A minibinder against inositol-1-monophosphatase

The surface that the binder covered on inositol-1-monophosphatase from Actinomycetota was made of short strands and loops, with an arginine- and tryptophan-rich stretch near the target's N-terminus alongside. The binder had 63 residues and was built mostly of strands.

Target sequence: MHRWMHDLRRPRRYWGGDPCCRWRCDCGGAHAAGDERVGGRRGRPCRRHVSADLAELLALAQAAVDAVAPGLAAPDARGDLGIDTKSSSTDMVTAMDRWAEETIVGVLLDARPDDGLLGEEGADKASDTGVVWIIDPIDGTTNFIRDLPGFSVSIAARINGVDSVGVVHDPIRSERFTAMIGSGAFCNGEALHVSEPVDLARTVLATGFNYQPAVRAEQARLLANLLPDIADIRRFGGAAIDCCSVACGRLDAYYEVGVQEWDIAAGGLLVREAGGRTLDHRPDGPFVCGSITIFEELVGRLGLTD

Starting binder: MRELVAYTKDGETLTYPLDENVLHAFVVESKEEDKWYLFIIDKEGKLTIEPLEGEITKEEEVS

This is the structural model for those sequences.
Amino acid sequence: MHRWMHDLRRPRRYWGGDPCCRWRCDCGGAHAAGDERVGGRRGRPCRRHVSADLAELLALAQAAVDAVAPGLAAPDARGDLGIDTKSSSTDMVTAMDRWAEETIVGVLLDARPDDGLLGEEGADKASDTGVVWIIDPIDGTTNFIRDLPGFSVSIAARINGVDSVGVVHDPIRSERFTAMIGSGAFCNGEALHVSEPVDLARTVLATGFNYQPAVRAEQARLLANLLPDIADIRRFGGAAIDCCSVACGRLDAYYEVGVQEWDIAAGGLLVREAGGRTLDHRPDGPFVCGSITIFEELVGRLGLTD
Amino acid sequence: MRELVAYTKDGETLTYPLDENVLHAFVVESKEEDKWYLFIIDKEGKLTIEPLEGEITKEEEVS
Repeated sequence: MHRWMHDLRRPRRYWGGDPCCRWRCDCGGAHAAGDERVGGRRGRPCRRHVSADLAELLALAQAAVDAVAPGLAAPDARGDLGIDTKSSSTDMVTAMDRWAEETIVGVLLDARPDDGLLGEEGADKASDTGVVWIIDPIDGTTNFIRDLPGFSVSIAARINGVDSVGVVHDPIRSERFTAMIGSGAFCNGEALHVSEPVDLARTVLATGFNYQPAVRAEQARLLANLLPDIADIRRFGGAAIDCCSVACGRLDAYYEVGVQEWDIAAGGLLVREAGGRTLDHRPDGPFVCGSITIFEELVGRLGLTD
Repeated sequence: MRELVAYTKDGETLTYPLDENVLHAFVVESKEEDKWYLFIIDKEGKLTIEPLEGEITKEEEVS
């Protein structure tokens, strides 16, 4: 997470105006024109485009979630979708993932046919608008297969490479997490704030473990070094829900190696909009999010640079 | 006279005057595109995006 993103929730007095170039060069009164440390630049680039209304993108993302949430929440509804629930749990989750992604994509592209897509189940479409939808139709698939809580739908709108709108829906707890960049994070309409643990000793930390035994061995060694210095761990099994739990203050931090963009795009935005921080060292390192009060110490203990 | 001031890695200063129609304005890095942007959100909720040249090292609001 970048420090300046933490301040986006504060009211600020900003200006707008003429859609032509509004940048002004400021060379500083005391410095010569050749002083490159203080001056501004003349002829700043013109504004390239106006993106869509963030509230409209959020409403669309929520409509897409609404289209799949009943099928994810209700085992009986799965048979009505033509999904075989008897042959194997892996086959069932694959069919559910595909159905959910196709349904979400259908809702999004009906409204915005020129937007891009990046989805876990193979949606990959270049954007003509600067908007790319980042989709994880079922985050926490082991939990889904085993009828455990801790799975969700995650949708983000990325605008010019910046995650700007996010929705995570937990159908079991009936919790809808939403965020728009600059406007804060919410669960079912209630504003969210990350926790404020006084130090690592009071930190409840979430993580997950890779399917490769050698990676799990490294994760186990790191965790063993951390455990004496934290309050507790949680291993719920869903990256998006873990991010949401940080955003709402149920957890103090979360980190995991091996998560993908669709696992953390919406959840990361939620943490930042709730006043937390994120750091992304993927693909070779972890994604990290957490409360500002312990974030720098945690990142340092993980051997990362913010 | 409120302004958003962004500083580049080369020590240049970029200044935007803030008027009453702007609700939020901030600089963001798109690591995916290896670019910096100015995001401007007006009181109607409309997002305007302007690309920035170079790397931004810090920003501040000046009152």

At the start, binder F26, V28 and F39 lay against target V162 and I181, while binder L14, Y16, L18, L38 and L52 gathered around target W15 and W23. Each variant carried one swap and was compared with the parent, the best design up to that point. Every structure and every effect on binding described here was computed, and none was measured.

Variant 1. T48→M outperformed the starting design in silico. In the binder's fifth strand, threonine had only grazed target H49 and V50, whereas the longer, flexible methionine lay against R48 and H49. The binder also moved, gaining a salt bridge from its K46 to target D53 and a contact from its I49 to target S51, so the benefit may have been partly indirect. This became the parent.

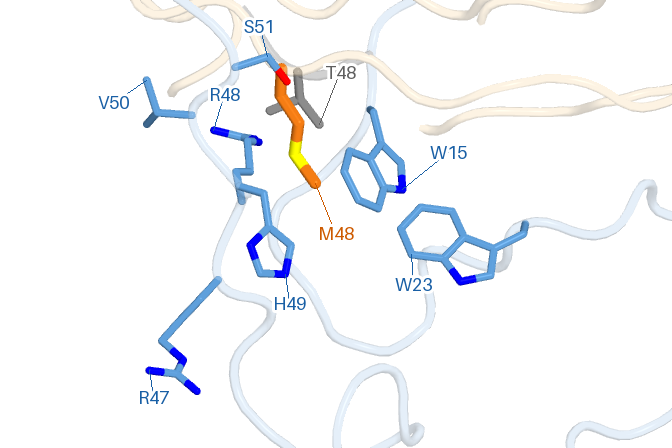
T48→M near target R48, H49 and V50, with the old side chain in gray, the new one in orange and target residues in blue. The close-ups each come from a single predicted structure, whose polar contacts are dashed; the discussion ignores those that don't recur across predictions.

Variant 2. F39→Y scored far below the parent. Phenylalanine, in the fourth strand, had rested on target V162 and I181, and with tyrosine no reliable binding arrangement emerged. The added hydroxyl probably lacked room or a polar partner on this hydrophobic patch.

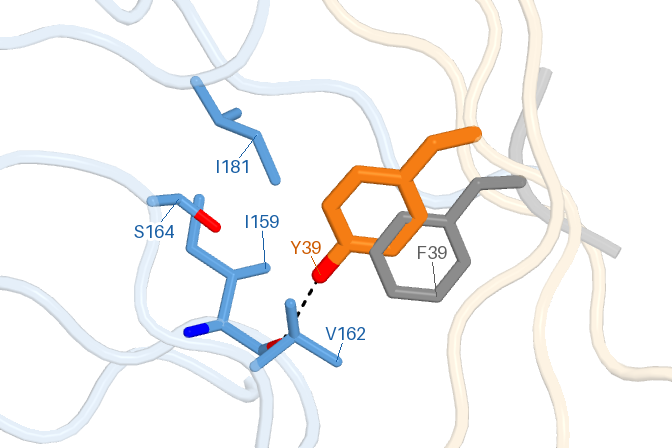
F39→Y beside target I159, V162, S164 and I181.

Variant 3. S63→D scored level with the parent. Neither residue made a lasting contact with the target from the binder's C-terminus. The pose moved and binder H24 stopped packing against target G182, at no evident cost.

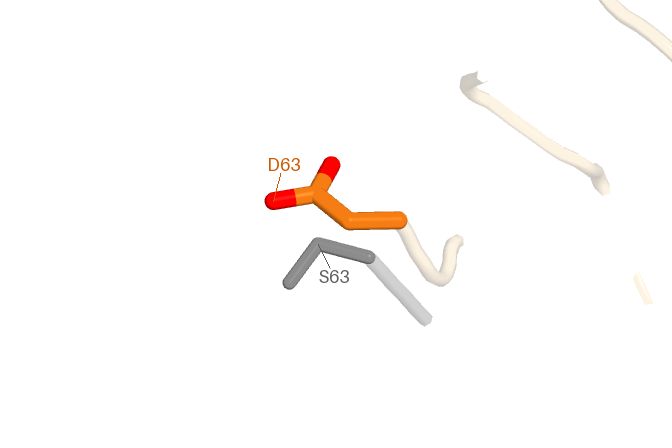
S63→D, with the old binder overlaid on the new pose and no target residue close enough to draw.

Variant 4. L4→F made little difference in silico. Leucine, in the first strand, had no consistent partner, while phenylalanine reached target W23. As the binder shifted, however, its K46, L47 and I49 lost contacts with target V50 and S51, which may have offset the new aromatic packing.

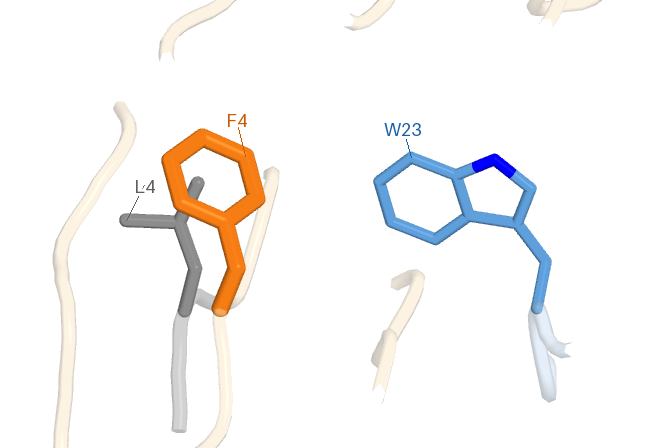
L4→F and target W23, with the old binder overlaid on the new pose.

Variant 5. E59→V underperformed the parent in silico. From the sixth strand, glutamate had only brushed target M5, and valine only brushed M1. The pose changed and binder E32 came off target G161, but these small differences did not clearly explain the drop.

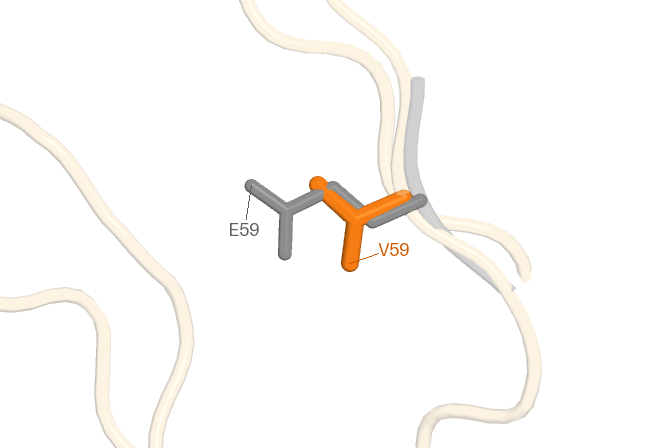
E59→V, with the old binder overlaid on the new pose and no target residue within drawing range.

Variant 6. H24→L fell far below the parent in silico. Histidine, in the third strand, had packed against target G182 and hydrogen-bonded to its backbone. The leucine variant could not be placed on the target with confidence. A branched hydrocarbon cannot make that bond and was probably a poor neighbor for exposed polar backbone.

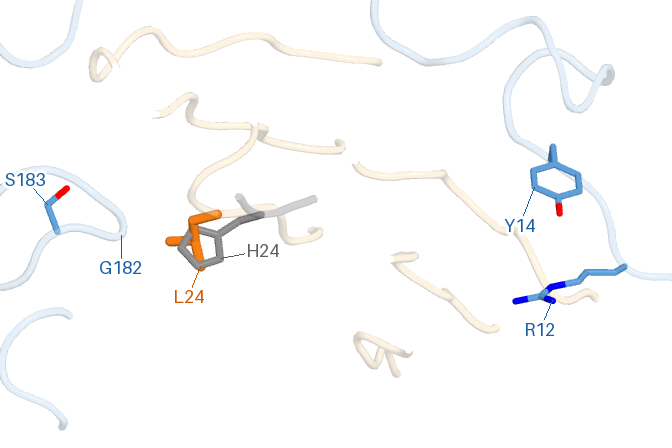
H24→L among target R12, Y14, G182 and S183.

Variant 7. T15→N roughly matched the parent in silico. Threonine, in the second strand, had no persistent contact, whereas the asparagine amide lay against target R12 and hydrogen-bonded to it. Binder P17 also met target W23 in the shifted pose. These additions brought no predicted benefit, perhaps because they were at the periphery.

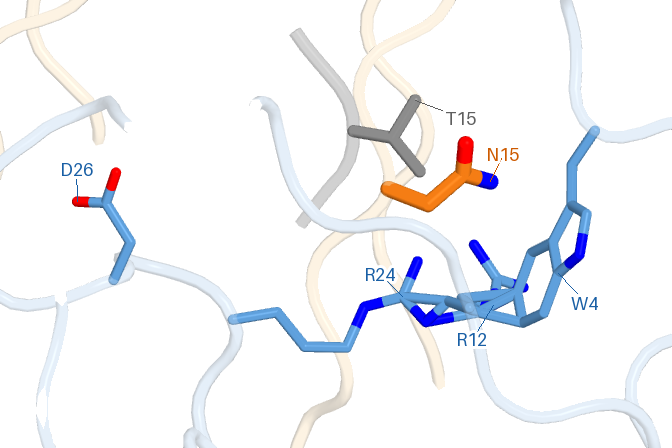
T15→N with target W4, R12, R24 and D26.

Variant 8. E32→V scored about the same as the parent. This loop glutamate had formed a salt bridge with target R158 and touched G161. Valine simply packed against R158, while the binder moved and brought its I49 onto target N160. The salt bridge appeared dispensable, possibly because water competes well for exposed charges.

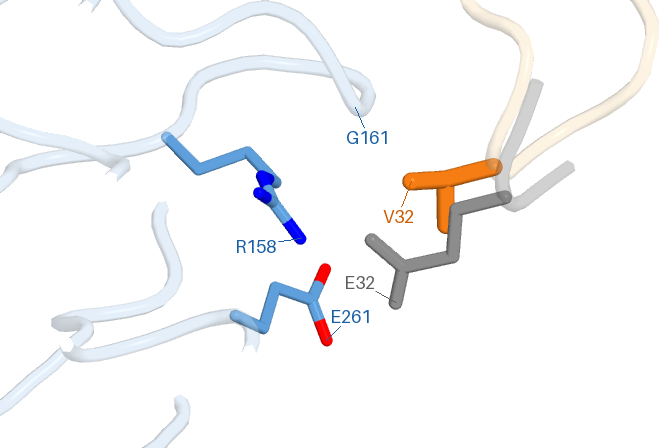
E32→V near target R158, G161 and E261.

Variant 9. With E50→K, the design scored below the parent. Glutamate, in the fifth strand, had scarcely reached target W23, and lysine packed against H49. The strand resettled: binder I49 gained packing and a backbone hydrogen bond with target V50, but the binder–target pairs K46–V50, L47–S51 and M48–R48 were lost. That rearrangement, or a positive charge near an arginine-rich stretch, may have caused the decline.

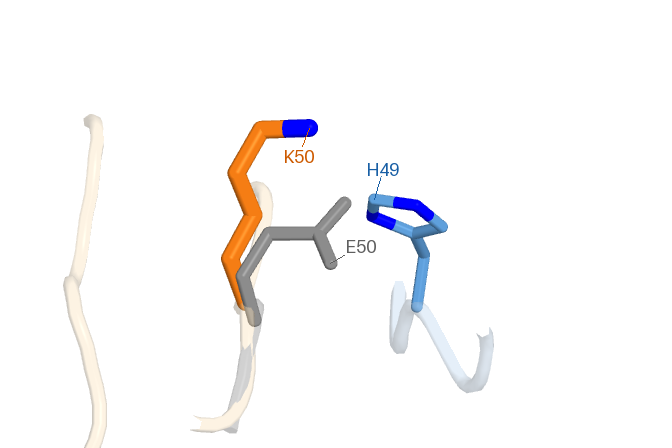
E50→K and target H49, with the old binder overlaid on the new pose.

Variant 10. E33→Y left the predicted standing essentially unchanged. The loop glutamate had packed against target N160, and the broader tyrosine covered G161 too. In the altered pose, binder E3 and T15 engaged target R12, and T15 paired with the backbone of R13, while binder E32 left G161. More contact did not make a better design here.

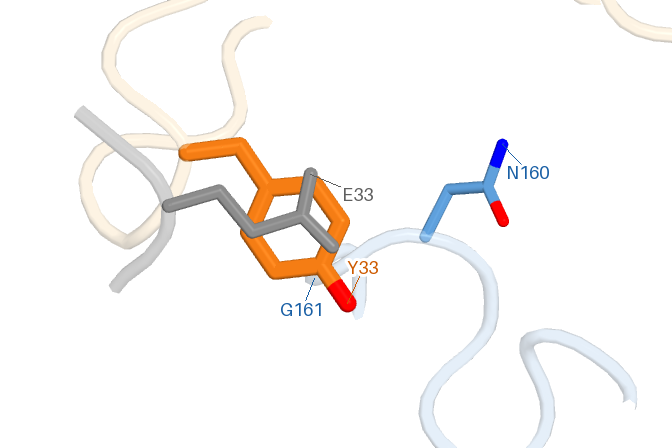
E33→Y beside target N160 and G161.

Variant 11. G45→S scored above the parent. Glycine, in the fifth strand, had made a backbone hydrogen bond with target L54. Serine kept it and added packing against A55, and the pose shifted to bring binder E12 against target R13. A small side chain plausibly filled spare room while steadying the strand, since serine is less flexible than glycine. This became the parent, with M48 retained.

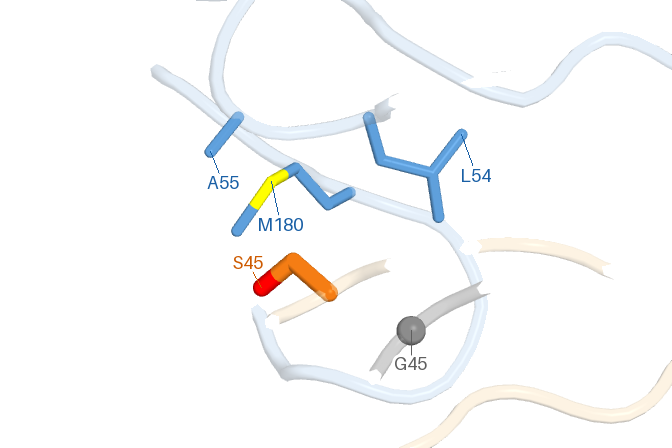
G45→S next to target L54, A55 and M180.

Variant 12. S63→D, now on the parent carrying S45, again scored on a par with it. The terminal residue still had no stable partner. The binder shifted and its E12 lost both packing and a salt bridge with target R13, suggesting that this pairing contributed little.

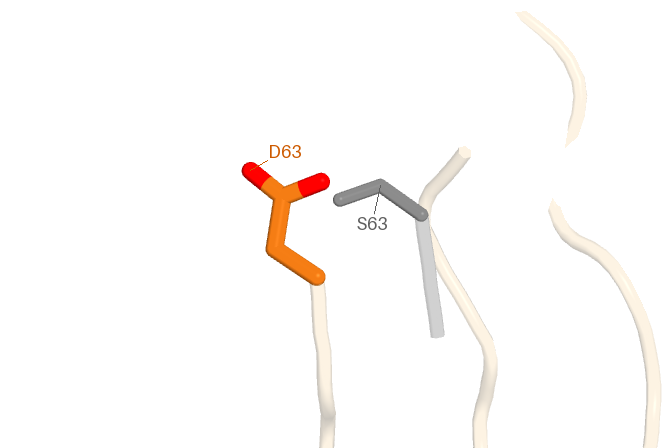
S63→D, with no target residue near enough to be shown.

Variant 13. I41→W underperformed the parent by a wide margin in silico. Isoleucine, in the fourth strand, had packed against target L54 and I181, and no dependable complex was predicted with tryptophan. The large, rigid indole probably could not fit a space suited to a compact aliphatic group.

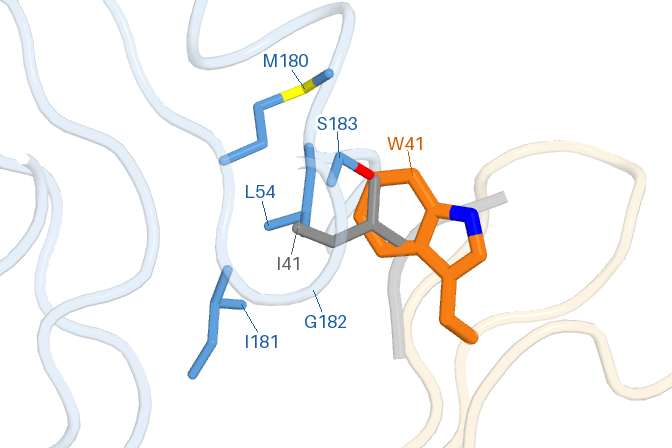
I41→W with target L54, M180, I181, G182 and S183.

Variant 14. L47→E scored far below the parent. Leucine, in the fifth strand, had nestled against target A52, L54 and I159 while its backbone hydrogen-bonded to S51 and A52. With glutamate, the binder's position became uncertain. Burying a carboxylate among these nonpolar side chains would be costly and may have undone the strand pairing too.

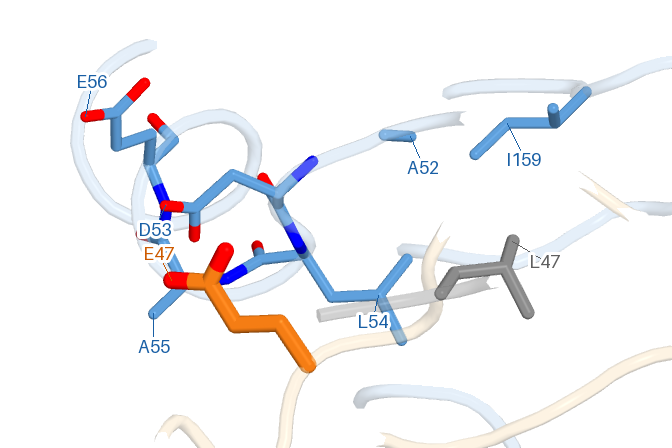
L47→E near target A52, L54 and I159, with the variant overlaid on the earlier design's pose.

Variant 15. H24→S outperformed the parent in silico. In this parent, histidine still packed against target G182 but no longer hydrogen-bonded to it. Serine did both, although binder E12 stopped packing against target R13. Together with the leucine result, this suggested that the position favored a polar group able to meet the backbone, with the short hydroxyl better placed than the imidazole. The swap was kept.

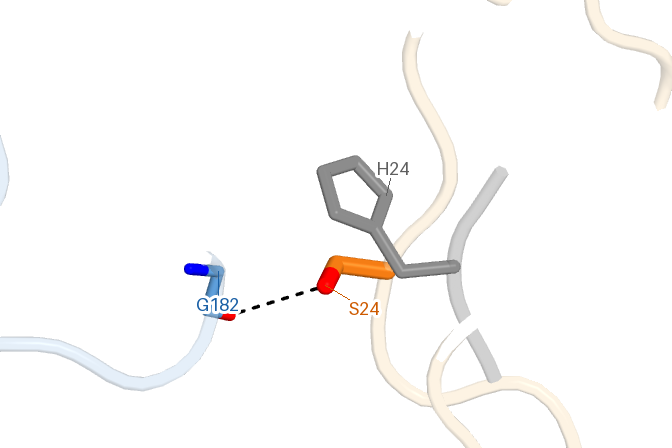
H24→S against target G182.

The best design overall combined T48→M, G45→S and H24→S, and scored far above the starting binder, with a confidently predicted interface.

Final binder: MRELVAYTKDGETLTYPLDENVLSAFVVESKEEDKWYLFIIDKESKLMIEPLEGEITKEEEVS

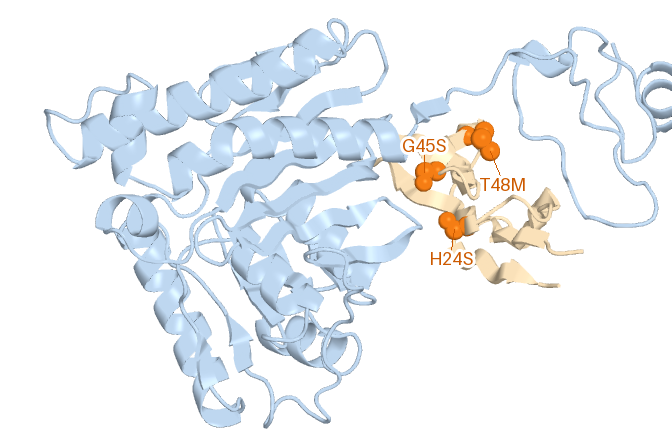
The final complex, with the target in pale blue, the binder in pale orange and side chains that differ from the start as orange spheres.

The predictions favored a binder that covered the hydrophobic patch of target A52, L54, I159, V162 and I181 with well-fitted nonpolar side chains: F39, I41 and L47, joined by the untested F26 and V28. Around that core, they favored hydrogen bonds to the target's backbone, from the main chain of binder S45 and L47 to L54 and A52, and from a small polar residue at binder 24 to G182. Methionine was preferred to threonine at binder 48, although it was not among the final interface contacts, nor were the early contacts with target W15 and W23. Binder positions 4, 15, 32, 33 and 63 tolerated the swaps tried without gaining from them. The changes to avoid, by these predictions, were a hydroxyl at binder 39, bulk at 41, a negative charge at 47 and leucine at 24, followed by the less damaging lysine at 50 and valine at 59.